# Nanobody substitutions against replication protein A

The target is the replication protein A 70 kDa DNA-binding subunit from ants (Formicidae).

Target sequence: MYNLTEGALEKIMRDIDVPNPVLQVLSYKKLPRNANKDGSGNDRFRLLISDGQKLNSFTMLSAQLNDLITKNILNDYAICEITKYFMSSVYNNGEYKRVMLILDMEVLVSGDQVGNKIGNPTNIEMKP

Starting nanobody, numbered sequentially: EVQLVESGGGLVQAGGSLRLSCVASGIGSSMDEMAWYRQPPGNERDWVATIAGEFTFYADSVKGRFTVSRDNAKNTLYLQMNSLEPEDTATYYCWDFFKDIWGQGTLVTVSS

All structures and binding changes here are computed predictions, not laboratory measurements.

## Round 1

What does D32->K + F57->D do, when binder D32 hydrogen-bonds to target S88 and binder F57 rests on target K84 and L103?

Prediction: Binding is much less likely, and the model finds no reliable pose. Charge beside a leucine may be costly, though either substitution could be responsible.

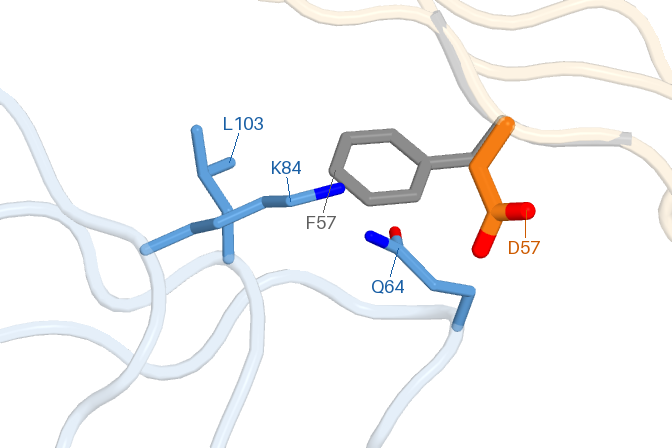
F57->D overlaid on the earlier pose, old side chain gray and new orange, with target Q64, K84 and L103 blue. Here and below, any dashes link polar atoms that lie close in one sampled model; a bond that most other predictions lack is treated as absent in the text.

## Round 2

Does S29->H + K99->Q matter, given that the serine has no steady contact and the lysine only grazes target N34?

Prediction: Predicted affinity is higher, making this the running best. Contacts at both positions are unchanged and do not explain the gain.

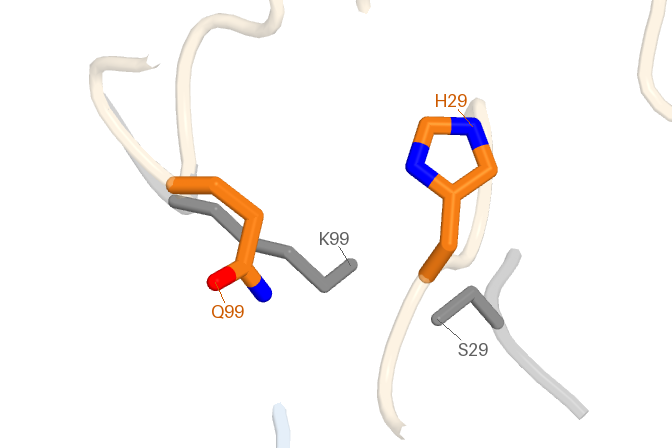
K99->Q and S29->H, with no target residue close enough to show.

## Round 3

How does F55->Y + F98->E fare? Binder F55 lies against target K84 and L103, while binder F98 covers target M60, S88, V90 and L101.

Prediction: The pair is predicted to diminish binding greatly, leaving no dependable pose. Glutamate probably suits that largely hydrophobic patch poorly.

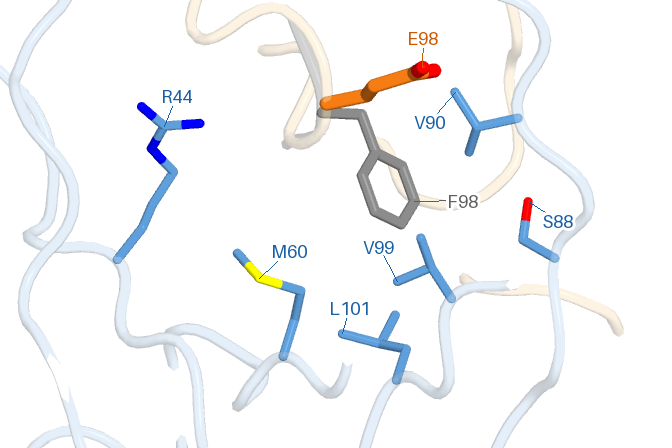
F98->E with target M60, V90 and L101.

## Round 4

What about F55->N + F57->L + F97->W? The first two rings touch target K84 and L103, and the third meets target R44, M60, S62, A63 and L101.

Prediction: Modelled affinity is far lower, with placement uncertain. Tryptophan may be too bulky here, but its effect is not isolated.

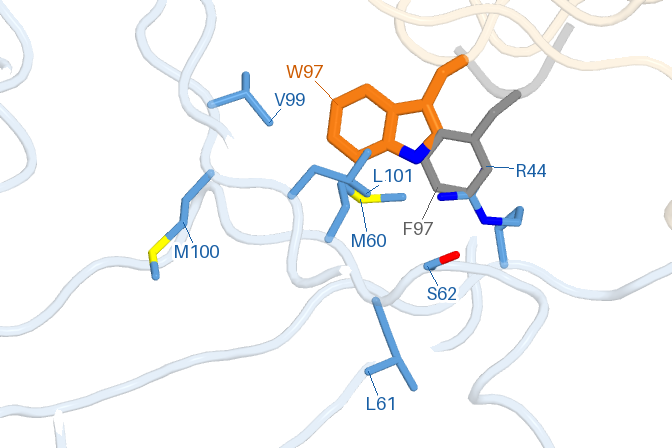
F97->W with target R44, M60, S62 and L101.

## Round 5

What follows from S30->G + D32->L + F97->Y? The serine lacks steady contacts, the aspartate touches target F86 and S88, and the phenylalanine sits by target R44 and M60.

Prediction: This design is much more likely to bind, by the model, and becomes the running best. Binder L32 reaches target V90, V99 and L101, while binder Y97 adds a hydrogen bond to the backbone of target L61. Both hydrophobic burial and the new bond may contribute.

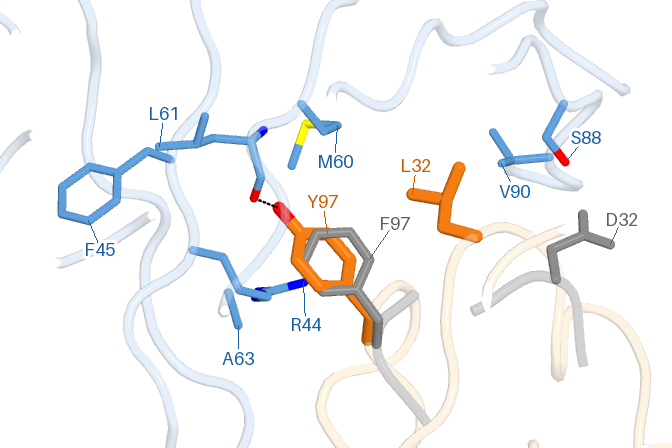
F97->Y and D32->L with target R44, L61, S88 and V90.

## Round 6

What does E54->R + F55->N + F57->S do? The glutamate has no steady partner, and both rings lean on target K84 and L103.

Prediction: Computed affinity falls sharply. Binder N55 and S57 hydrogen-bond to target K84 and Q64 respectively, and the arginine brushes target F86. The pose shifts and binder W47 leaves target Q64, so lost packing may outweigh the new bonds.

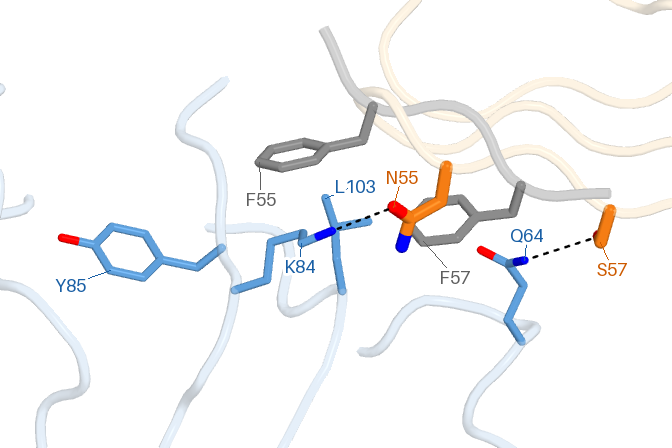
F55->N and F57->S with target Q64, K84 and L103.

## Round 7

And H29->M + E33->A + F55->N + F57->S? The histidine lacks steady contacts, the glutamate hydrogen-bonds to target S62, and the rings cover target K84 and L103.

Prediction: The set is predicted to boost binding and becomes the running best. Binder M29 meets target V90 and Y91, and the alanine grazes target L101. Binder N55 keeps its predecessor's contacts, while binder S57 and the T56 backbone hydrogen-bond to target K84. Round 6 shared two of these substitutions, so their value seems to depend on context.

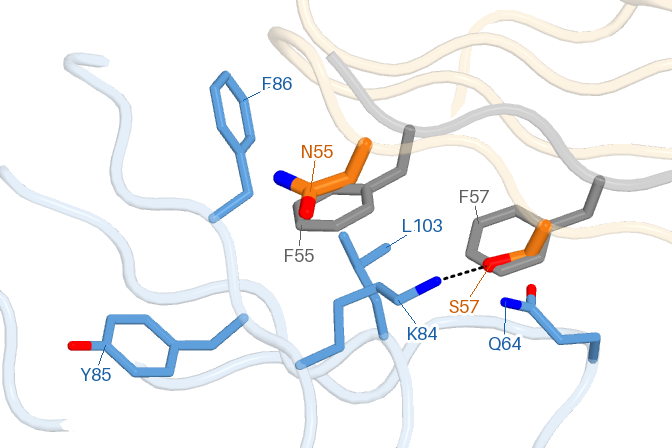
F55->N and F57->S with target K84, F86 and L103.

## Round 8

How does A33->V + T50->V compare, where the alanine skims target L101 and the threonine hydrogen-bonds to target Q64?

Prediction: Expected affinity is much lower. Binder V33 contacts target F86 and L101, but binder F98 loses the latter. Binder V50 also lacks the hydroxyl for the old bond, another plausible cost.

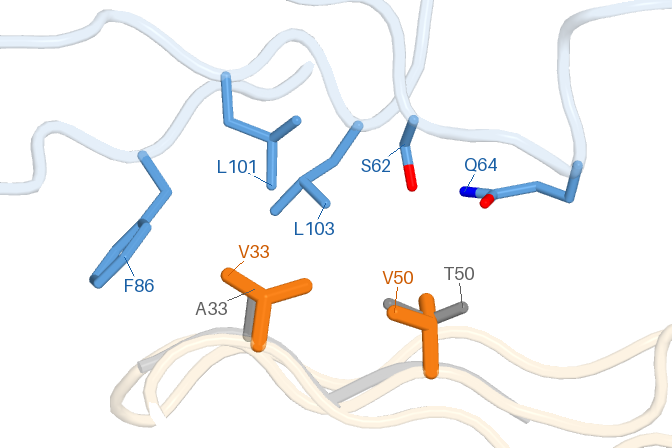
T50->V and A33->V with target Q64, F86 and L101.

## Round 9

What happens with Y97->F + D100->G? The tyrosine hydrogen-bonds to target L61's backbone. The aspartate bonds to target N34 and forms a salt bridge with target R44.

Prediction: By the model, binding is far less likely, and no clear pose emerges. Losing the salt bridge and loosening the loop with glycine may explain this.

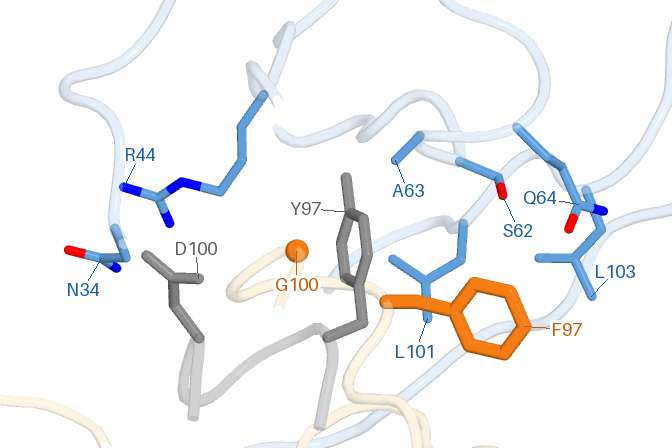
Y97->F and D100->G with target N34, R44 and S62.

## Round 10

What of L32->I + T50->V + S57->P + Y97->V? The leucine now only brushes the strand around target S88, and the others hydrogen-bond to target Q64, K84 and L61 respectively.

Prediction: Predicted affinity drops steeply, without a trustworthy pose. Removing these hydroxyls and an aromatic ring probably strips away too much support.

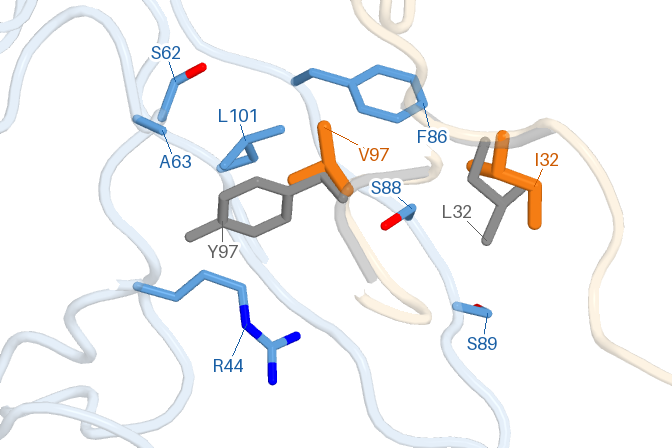
Y97->V and L32->I overlaid on the earlier pose, with target R44, S62 and S88.

## Round 11

Does A52->R + T56->W change things? The alanine nestles against target F86 and L103, and the threonine's backbone bonds to target K84.

Prediction: It is predicted to diminish binding severely. In a shifted pose, the arginine hydrogen-bonds to target S62 and Q64, while the tryptophan finds no steady partner. Arginine may be too large for the alanine's space.

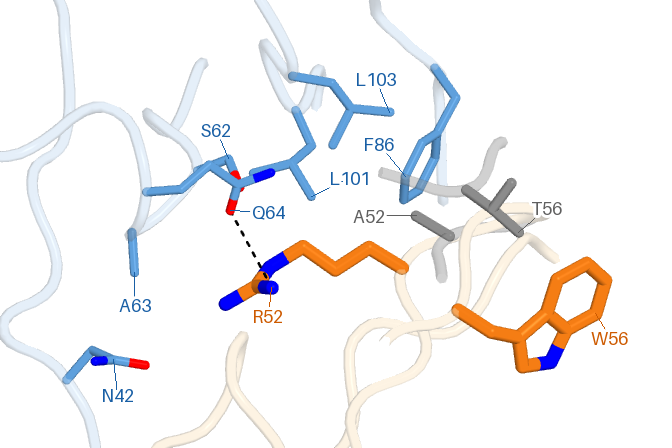
A52->R and T56->W with target S62, Q64, F86 and L103.

## Round 12

How does M29->W + G53->Y + Y97->V + F98->D fare? The methionine touches target V90 and Y91, the glycine grazes target F86, and the rings together cover target M60, V90, V99 and L101.

Prediction: The model rates binding much less likely and cannot place the nanobody reliably. Losing both CDR3 rings is a plausible cause.

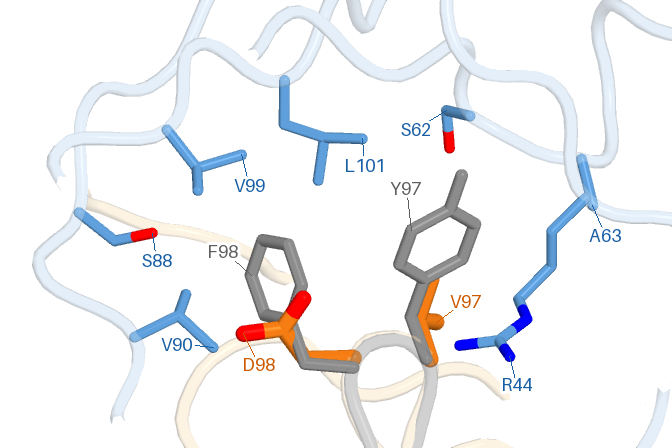
F98->D and Y97->V overlaid on the earlier pose, with target R44, V90 and L101.

## Round 13

What about M29->D + E54->K + N55->Y + Y97->F? The methionine meets target V90 and Y91, the glutamate nothing steadily, the asparagine target K84 and L103, and the tyrosine bonds to target L61.

Prediction: Predicted affinity is about the same, so the running best stays. Binder D29 hydrogen-bonds to target Y96, binder K54 remains free, and both new rings preserve the old packing. The L61 bond appears dispensable here, suggesting that D100->G mattered more in round 9.

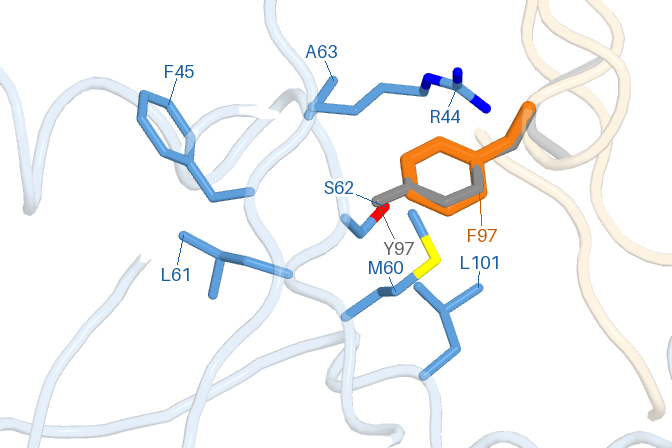
Y97->F with target R44, M60, L61 and L101.

## Round 14

What does F98->I + Q99->L do, when the ring covers target V90, V99 and L101 and the glutamine skims target N34?

Prediction: Modelled affinity is far lower. Binder L99 gains a backbone bond to target N34, but binder I98 loses target V99 and L101. Hydrophobicity without the ring's reach seems insufficient.

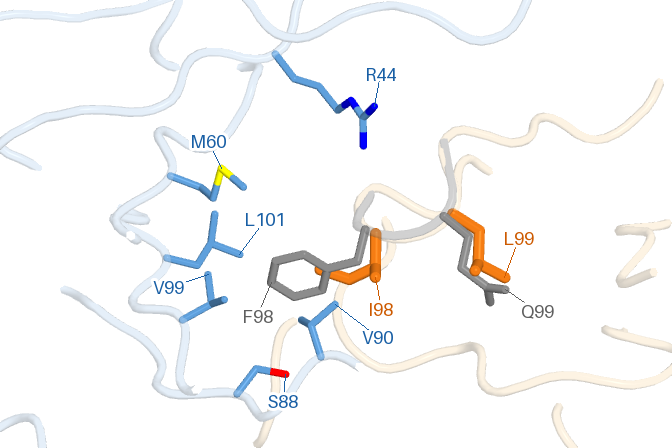
F98->I and Q99->L with target V90, V99 and L101.

## Round 15

And A52->S + G53->F + D100->S + I101->V? The first two residues border target F86, the aspartate pairs with target R44, and the isoleucine brushes target N34.

Prediction: Binding is predicted to diminish greatly, with no settled pose. The missing salt bridge is one suspect among several.

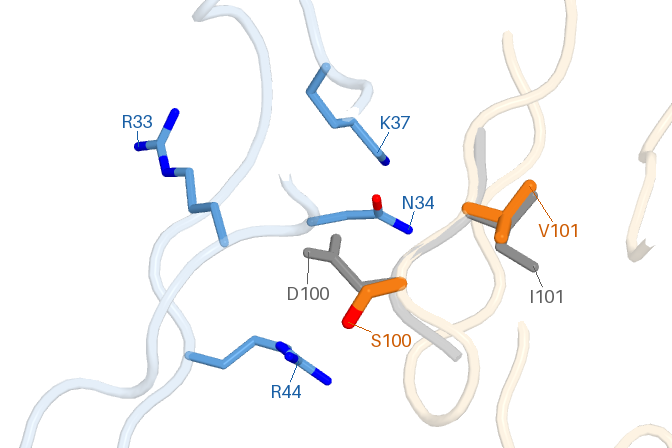
D100->S and I101->V overlaid on the earlier pose, with target N34 and R44.

## Round 16

What follows from A52->L + N55->R + S57->D + Y97->G? The first three residues engage the patch of target K84, F86 and L103, and the tyrosine lies against target R44 and M60.

Prediction: Computed affinity is much lower, and the nanobody docks differently. Its leucine meets target L31, its aspartate target N34 and K37, and its glycine target R46, while its arginine stays free. The original fit probably needed the replaced side chains.

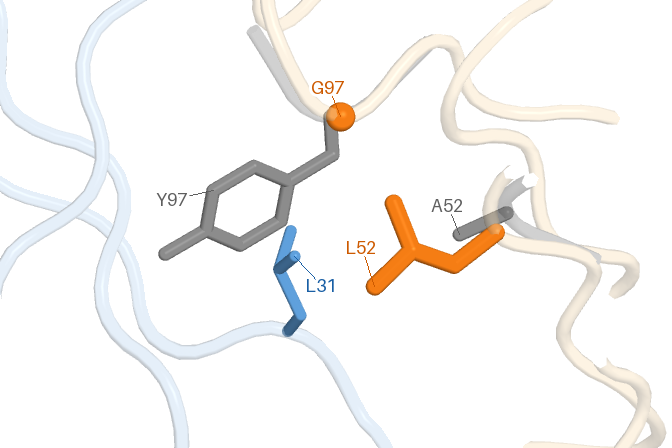
Y97->G and A52->L in superimposed binders, with target L31.

## Round 17

How does L32->F + A33->S + D100->E compare? The leucine grazes target F86, the alanine grazes target L101, and the aspartate holds target N34 and R44.

Prediction: The variant is far less likely to bind, by the model. The pose shifts, the new residues make only glancing contacts, and the salt bridge disappears. Glutamate may be too long despite its matching charge.

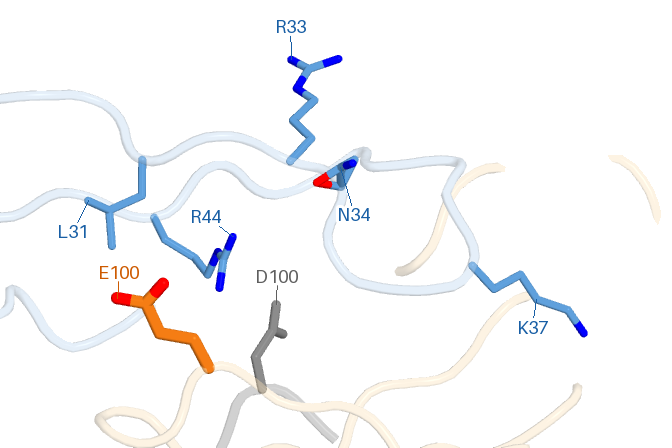
D100->E with target L31, N34 and R44.

## Round 18

What happens with L32->V + Q99->E + D100->E? The leucine and glutamine lightly touch target F86 and N34 respectively, and the aspartate pairs with target R44.

Prediction: Expected affinity falls steeply. In a shifted pose, binder V32 rests on target F86, binder E99 lacks a steady partner, and binder E100 pairs with target R46. The longer acid may pull the loop out of register.

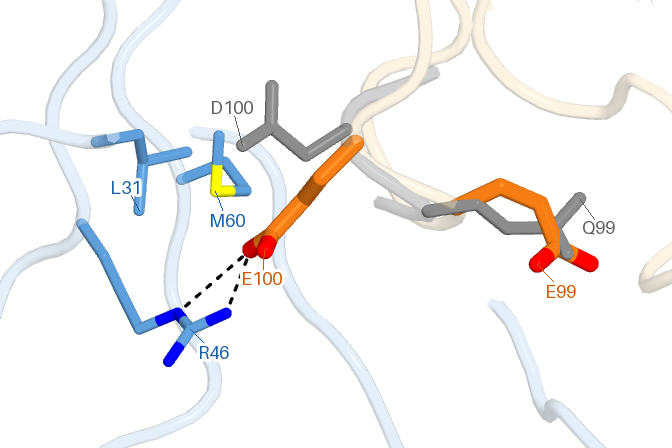
D100->E and Q99->E in superimposed binders, with target L31, R46 and M60.

## Round 19

What does Y97->E + D100->L do? Both original residues contact target R44, with the tyrosine also covering target M60 and L101.

Prediction: Predicted affinity is far lower, and the pose is uncertain. Placing charge where a ring packed and a hydrocarbon where a salt bridge formed likely mismatches both sites.

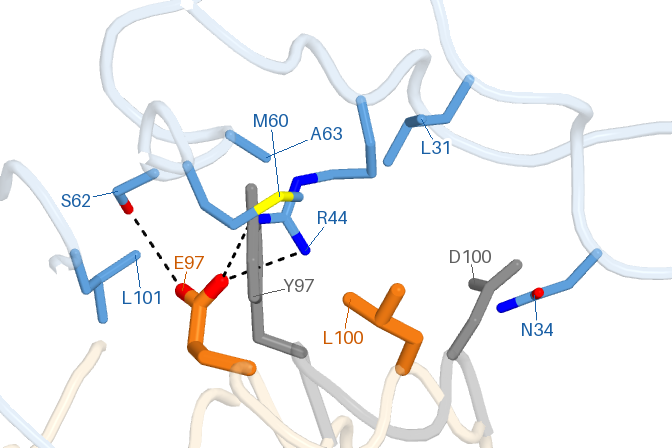
Y97->E and D100->L with target N34, R44, M60 and L101.

## What does this target want from a binder?

The best design comes from round 7 and is much more likely to bind than the start, by the model. It carries S29->M + S30->G + D32->L + E33->A + F55->N + F57->S + F97->Y + K99->Q, and its interface is confidently predicted.

Final sequence: EVQLVESGGGLVQAGGSLRLSCVASGIGMGMLAMAWYRQPPGNERDWVATIAGENTSYADSVKGRFTVSRDNAKNTLYLQMNSLEPEDTATYYCWDYFQDIWGQGTLVTVSS

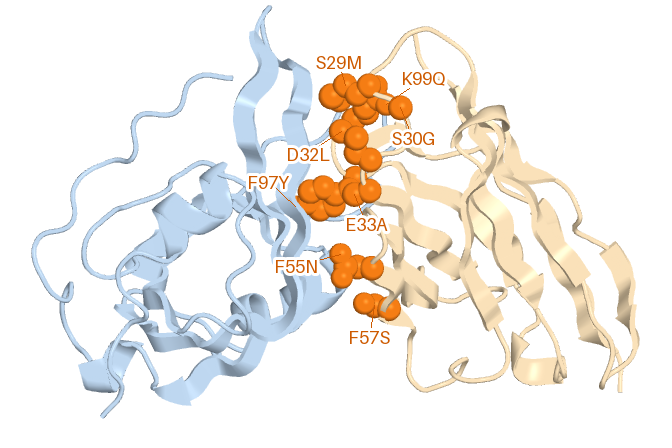
The final complex, target pale blue and binder pale orange, with side chains that differ from the start as orange spheres.

The predictions favor a CDR3 with tyrosine or phenylalanine at 97, beside target R44 and M60, and phenylalanine at 98, over target V90, V99 and L101. Both backbones hydrogen-bond to target R44. Aspartate at binder position 100 adds a salt bridge to that arginine and bonds to target N34.

Around this core, they favor small residues at binder positions 33 and 52, threonine at 50 for target Q64, and serine at 57 for target K84, depending on its neighbors. Binder positions 29 and 55 appear more tolerant. Framework Y37, W47 and W102, with CDR3 W95, supply further packing but were never varied.

Since substitutions always came in groups, individual preferences remain inferences. The predictions argue against removing the rings at binder positions 97 and 98, enlarging 52, or replacing D100, even with glutamate.